The starting design was a nanobody set against a DUF971 domain-containing protein from Micrococcaceae, possibly just one domain of it.

Target sequence: MRELPLPHSCTHCESVCPGCRDGMRQDALHQAPGRAVVLLRPAPVKVRSLRAAAVAYTVTDVLVEWDDNGSYHLRWEASWLVHRCPDQ

Starting binder: EVQLVESGGGLVQPGGSLTLSCAASGFSIDDYPNAWYRQAPGKKRELVAGIAIYDMIRYMDSVKGRFTISRDNAKNSVYLQMNSLRAEDTAVYYCARGFGDDEDEEELQHWGQGTLVTVSS

Co-folded model of the target and the binder:
């Protein structure tokens, strides 16, 4: 599972702290399944029924982020499971 | 409505080339994974090539180096350039939206009518 646990003493790192989110993103990029390209800004996507935002990609996977019940999540998803949700 | 229309199939000699085209309507091809599948007589349909968001591409091993998938967002079309064709490439080729691993297959995976490719001496 690529979801990141809370890595330090901040009780709200998963949901509220920008520095902790940056740290979680850096950890996820370090674990990338290949050479990663970081998007200039998060892009809305859908993974099955999950609404998320794409933040990086490799040749095979997309790093997606979402909030769920106040918890912040990051996960590498296989690219063929992801489609864009343009703001139209 | 979502529509995919394949074209470009035909009869070709071994070693020859064909370009298949897939014109899409009802969605933007840049927003979805798109794929070419093929089905030979008596065989199940198999993935040939796919192109996902951000132009992530994959090929089945037997066509890698010979086939090239691409898309043209201005024409809302997906292409399969087939080179060095072999008899075993004979099949009906289908354009699809999605890769077939979505639990909501009817919403994501749409198929065209197919175009026949025959590779024969």
């Amino acid at each position: 599972m690529r979801e990141l646990p809370l890595p330090h003493s901040c009780t709200h790192c998963e949901s509220v702290c920008p520095g902790c989110r940056d740290g979680m993103r850096q950890d996820a990029l370090h674990q990338a399944p290949g050479r990663a390209v970081v998007l200039l800004r998060p892009a809305p996507v859908k993974v099955r029924s999950l609404r998320a935002a794409a933040v990086a990609y490799t040749v095979t996977d997309v790093l997606v982020e979402w909030d769920d019940n106040g918890s912040y999540h990051l996960r590498w998803e296989a690219s063929w499971l992801v489609h864009r949700c343009p703001d139209q | 409505e979502v529509q995919l229309v394949e074209s470009g199939g035909g009869l070709v000699q071994p070693g020859g080339s064909l370009t298949l085209s897939c014109a899409a309507s009802g969605f933007s091809i840049d927003d979805y994974p798109n794929a070419w599948y093929r089905q030979a007589p008596g065989k199940k349909r198999e993935l040939v090539a796919g192109i996902a968001i951000y132009d992530m591409i994959r090929y089945m091993d037997s066509v890698k180096g010979r086939f090239t998938i691409s898309r043209d967002n201005a024409k809302n079309s997906v292409y399969l350039q087939m080179n060095s064709l072999r008899a075993e490439d004979t099949a009906v080729y289908y354009c699809a939206r999605g890769f077939g691993d979505d639990e909501d297959e009817e919403e994501l995976q749409h198929w065209g009518q197919g175009t026949l490719v025959t590779v024969s001496s």

All structures and binding effects here came from a structure prediction model, so they are presumably sensible guesses, but none was measured. Residues are numbered sequentially along each chain, not by an antibody scheme, and every swap was in the binder.

The binder's CDR1 loop lay against target W80, H83 and R84, with a salt bridge from binder D30 to R84. CDR2 covered a largely hydrophobic patch that included target L39, Y57, V59 and V62, while CDR3 reached target W80.

The first variant, Y54I+R58T, changed two CDR2 residues: Y54, which rested on target L39, Y57 and R84, and R58, which leaned on target W80. Summary for this pair: a large predicted setback. The binder could no longer be placed with confidence. Shortening both side chains may have removed too much support, though neither swap could be blamed alone.

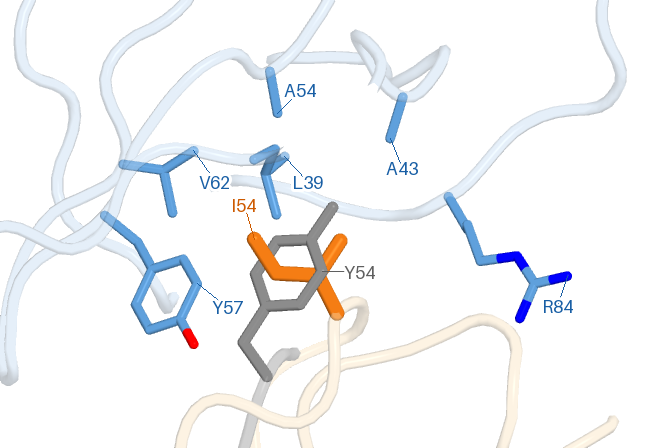
Y54I near target L39, Y57 and R84, with the old side chain gray, the new one orange and target residues blue. In every panel, a dashed line is a polar contact in that particular model; only those that persist from model to model count as bonds in the text.

Y54F+G100S removed the same tyrosine's hydroxyl and changed a CDR3 glycine that had no steady contact. The predicted call was enhanced binding, and this became the running best. F54 kept the tyrosine's partners and added target A54 and V62, while S100 found no steady partner and binder M56 left target T60. A ring without the hydroxyl plausibly suited this greasy patch better, although the pair did not isolate that effect.

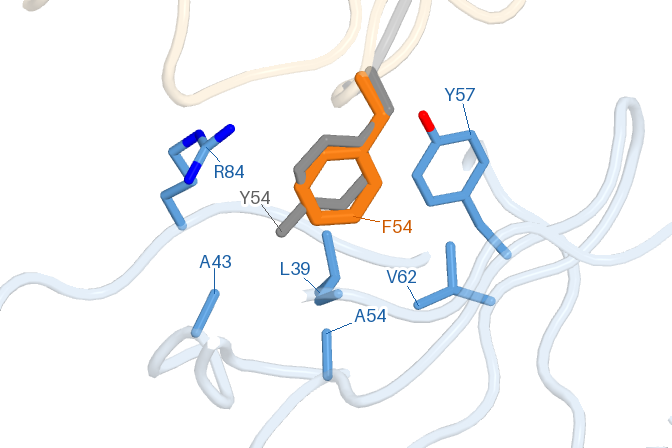
Y54F among target L39, A54, Y57, V62 and R84.

E107P replaced a CDR3 glutamate that only grazed target H83. The variant was predicted to associate about as readily as the running best and was not kept. Proline made no lasting contact, suggesting that the glutamate had contributed little.

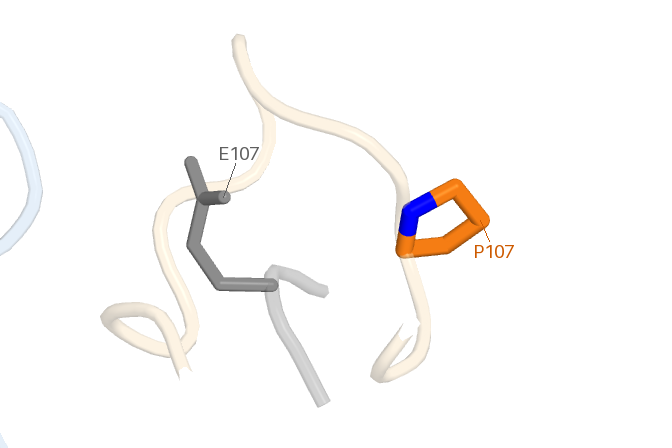
E107P, with the old binder laid onto the new pose and no target residue close enough to draw.

P33S+F99S changed a CDR1 and a CDR3 residue that both lay against target W80. In summary, it was a predicted improvement, and both swaps were carried forward. S33 still touched W80 and hydrogen-bonded to the backbone of target S79, while S99 formed a backbone-to-backbone hydrogen bond with W80. The pose shifted: binder F54 reached target A43, binder M56 reached target T58, and binder A52 and M56 eased off target S79. Together, the serines may have let the loops settle where backbone bonds could form.

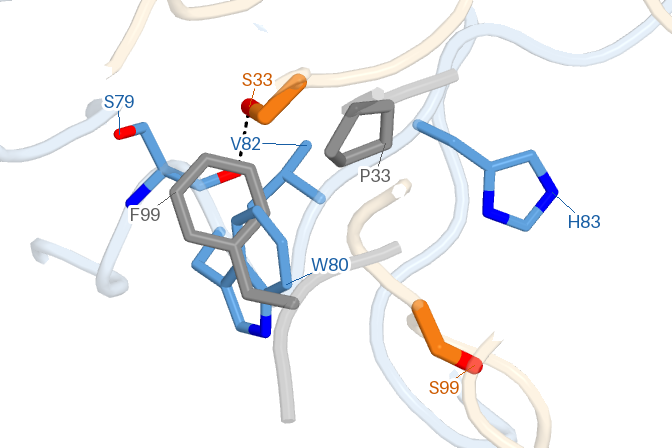
P33S+F99S beside target S79, W80, V82 and H83.

A52T enlarged a CDR2 alanine that now only brushed target V59 and S79. The prediction was stronger binding, making this the running best. T52 sat against S79 and binder I53 gained packing against target R84, although binder M56 lost target T58. The larger side chain probably filled a small gap.

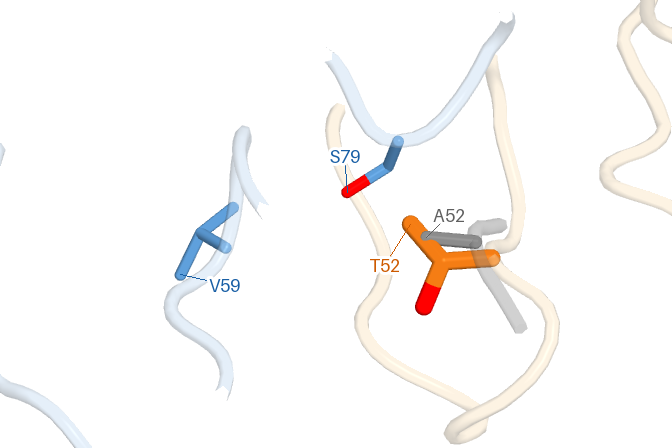
A52T beside target V59 and S79.

Y32I+S100F replaced a CDR1 tyrosine lying on target H83 and a CDR3 serine skimming target R48 and H83. This variant was expected to associate far less readily than the running best. I32 still met H83 and F100 reached target W80, but binder F54 lost target A43. Either the missing ring at 32 or the added bulk at 100 could have disturbed the fit.

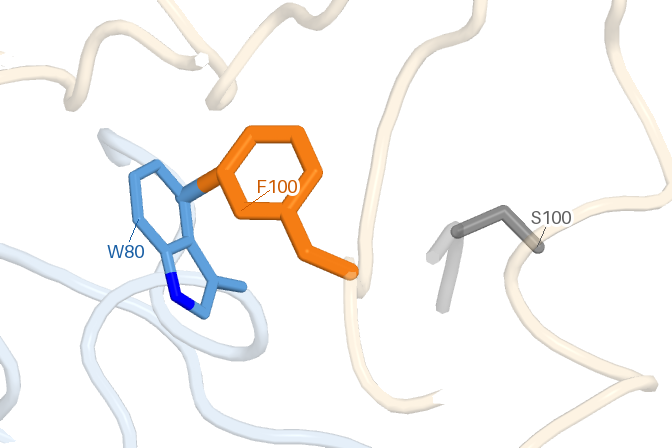
S100F near target W80, with the old binder laid onto the new pose.

F54Y+S99N altered the ring surrounded by target L39, A43, A54, Y57, V62 and R84, and the serine that bonded to target W80 and touched L81. The result was a large predicted setback. N99 added a hydrogen bond to W80, but Y54 lost target A43, A54 and R84, and binder I53 lost target V82. The extra bond apparently did not offset the poorer packing.

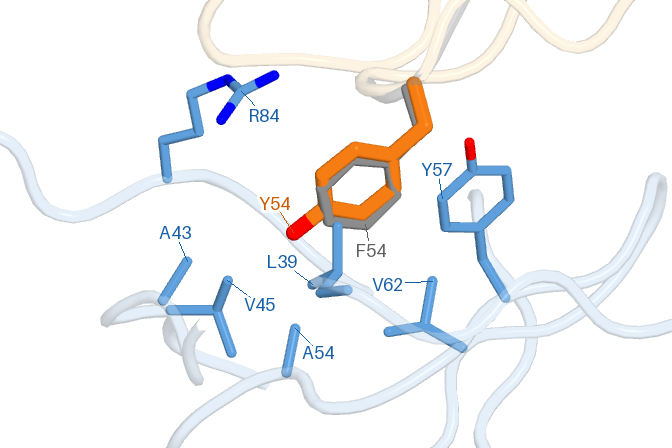
F54Y among target L39, A43, A54, Y57, V62 and R84.

G98Y+E107F put rings into CDR3, where G98 scarcely met target W80 and E107 had no steady partner. The computed call was reduced binding. Both rings reached W80, and binder F107 and S100 met target L81. However, binder A35 and A96 lost their packing against W80, and binder S99 lost its backbone bond to it. The rings seem to have displaced more useful contacts.

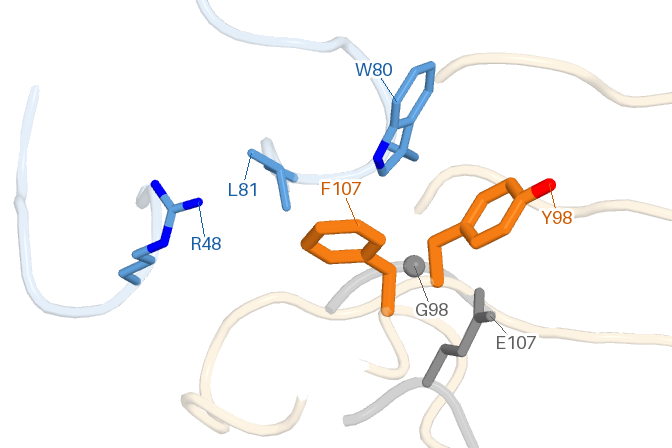
G98Y+E107F near target R48, W80 and L81.

Y32H+R97V changed the tyrosine on target H83 and a CDR3 arginine at the fringe of target W80. The variant was modelled as associating less readily than the running best. H32 stayed on H83, while V97 held no steady contact. These small differences did not explain the decline.

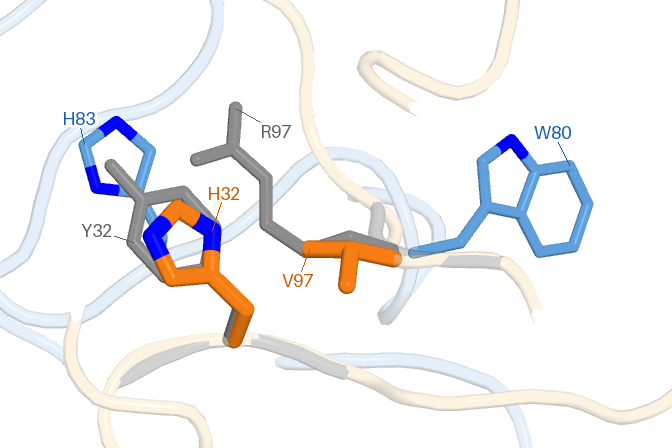
Y32H+R97V near target W80 and H83.

I53D+S99K introduced two charges. In CDR2, I53 had lain against target V82, H83 and R84, with a backbone hydrogen bond to R84, while S99 had engaged target W80 and L81. Summary for these swaps: a large predicted setback. No reliable pose emerged. Burying a charge at either closely packed position was probably costly.

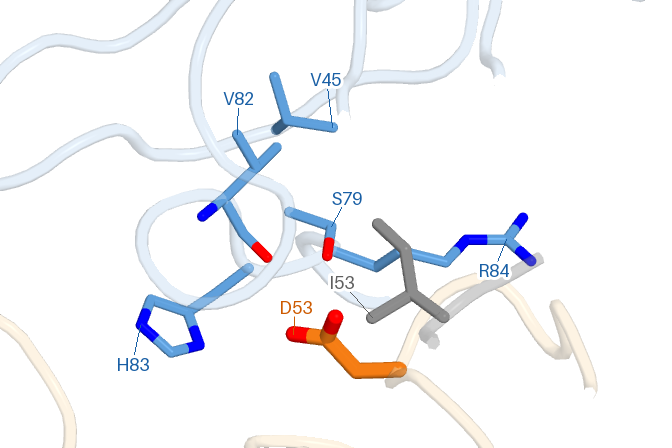
I53D near target V45, V82, H83 and R84.

I53V trimmed one carbon from that isoleucine on target V82, H83 and R84. The predicted call was essentially unchanged binding, and isoleucine stayed. V53 retained only packing against R84, so a smaller hydrophobic residue seemed tolerable despite the lost contacts.

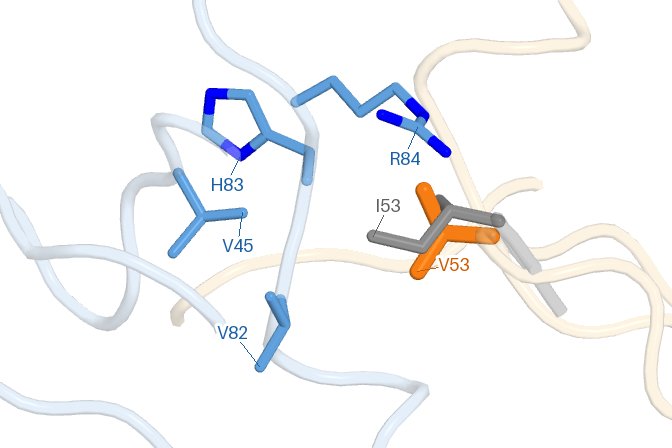
I53V beside target V45, V82, H83 and R84.

F54Y alone restored the hydroxyl to the ring in the target's L39, Y57 and V62 patch. This variant was predicted to associate less readily than the running best. Y54 again lost target A43, A54 and R84, and binder I53 lost target V82. This isolated the preference for phenylalanine, probably because the hydroxyl fitted the nonpolar pocket poorly. It also suggested that S99N had deepened the earlier, larger loss.

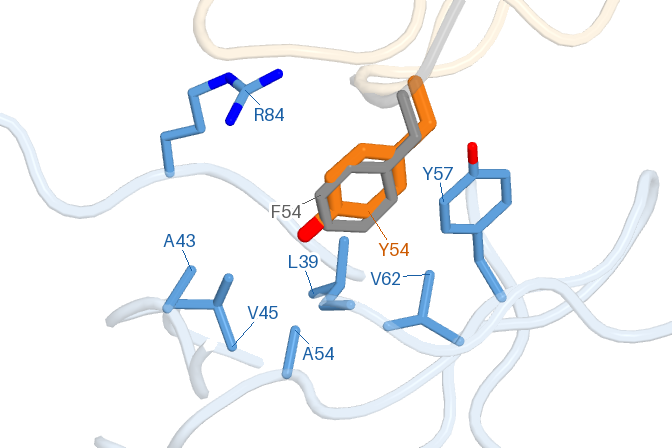
F54Y near target L39, A43, V45, A54, Y57, V62 and R84.

S99T added a methyl group to the serine that bonded to target W80 and touched L81. It amounted to a neutral change in predicted binding, and serine stayed. T99 kept the backbone bond but lost L81, suggesting that the bond mattered more.

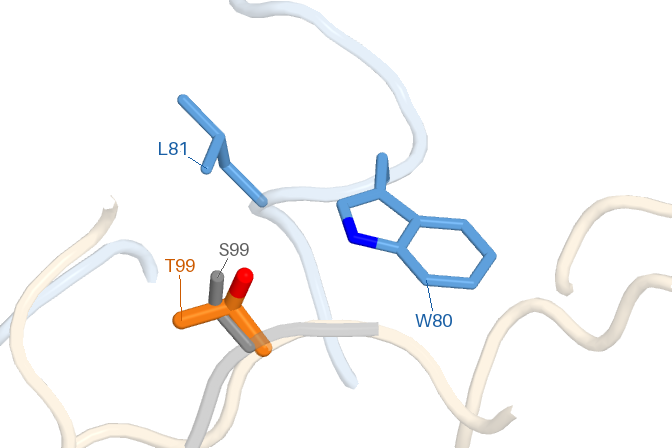
S99T beside target W80 and L81.

F54Q exchanged the ring nestled against target L39, Y57, V62 and their neighbours for a flexible amide. The prediction was greatly reduced binding. No dependable pose was found, consistent with a pocket that favored a broad nonpolar surface.

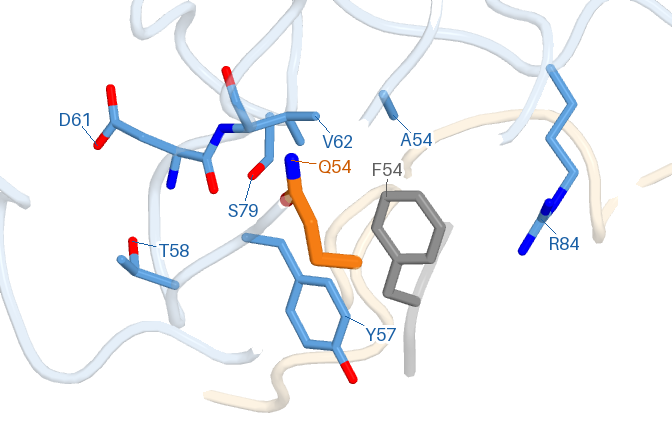
F54Q laid onto the earlier design's pose, near target A54, Y57, V62 and R84.

R97L+S100D changed two lightly engaged CDR3 residues, R97 near target W80 and S100 near target R48 and H83. The variant was expected to associate less readily than the running best. L97 only grazed W80, D100 only grazed H83, and binder A96 came off W80. Making an already acidic loop more negative may have changed its shape.

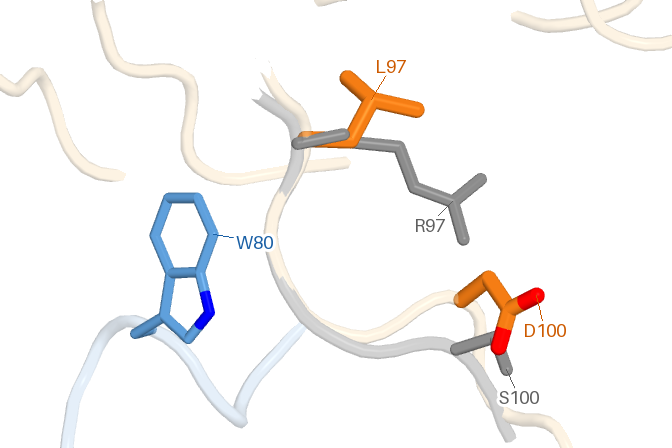
R97L+S100D near target W80.

S33N+I53V replaced the serine that bonded to target S79 and touched W80, along with the isoleucine on target V82, H83 and R84. In summary, it was a large predicted setback. N33 kept the serine's contacts, but V53 hardly reached R84, binder T52 left S79, and binder A96 left W80. Since I53V alone had been neutral, the bulkier asparagine, by itself or with valine, was the likely cause.

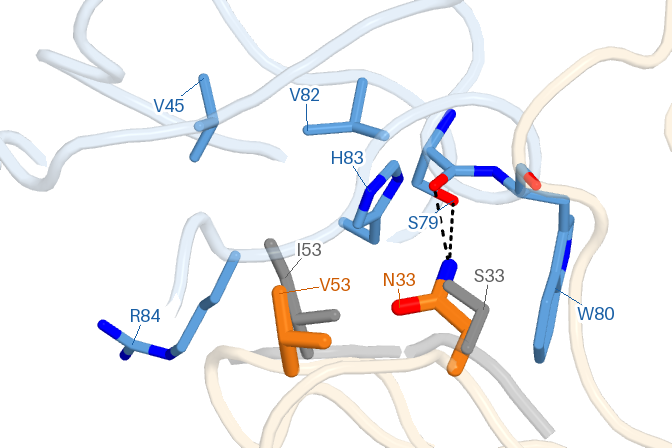
S33N+I53V near target S79, W80, V82, H83 and R84.

The best design overall carried P33S+A52T+Y54F+F99S+G100S. It was predicted to bind far better than the start, with a confidently modelled interface.

Final binder: EVQLVESGGGLVQPGGSLTLSCAASGFSIDDYSNAWYRQAPGKKRELVAGITIFDMIRYMDSVKGRFTISRDNAKNSVYLQMNSLRAEDTAVYYCARGSSDDEDEEELQHWGQGTLVTVSS

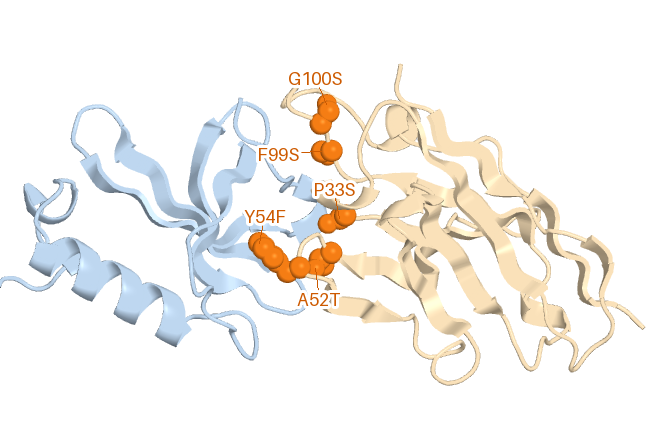
The whole final complex, with the target pale blue, the binder pale orange and side chains that differ from the start as orange spheres.

The predictions favored a binder that filled the target's hydrophobic patch and hydrogen-bonded along its S79 to R84 stretch. In CDR2, that meant phenylalanine at 54, isoleucine or valine at 53, and threonine at 52. Around target W80, they favored small binder residues: serine at 33, and serine or threonine at 99, preserving the bonds to the target's backbone.

Binder D31 and Y32 held target R84 and H83 respectively, and both paired swaps that replaced Y32 fared worse. Binder D101 formed a salt bridge with target K46 and hydrogen bonds with target S49 and H83, though it was never varied. The predictions argued against polar groups at binder position 54. Less certainly, because those swaps came in pairs, they also disfavored charges at 53 and 99, asparagine at 33 or 99, replacing binder R97, and crowding target W80 with new CDR3 rings.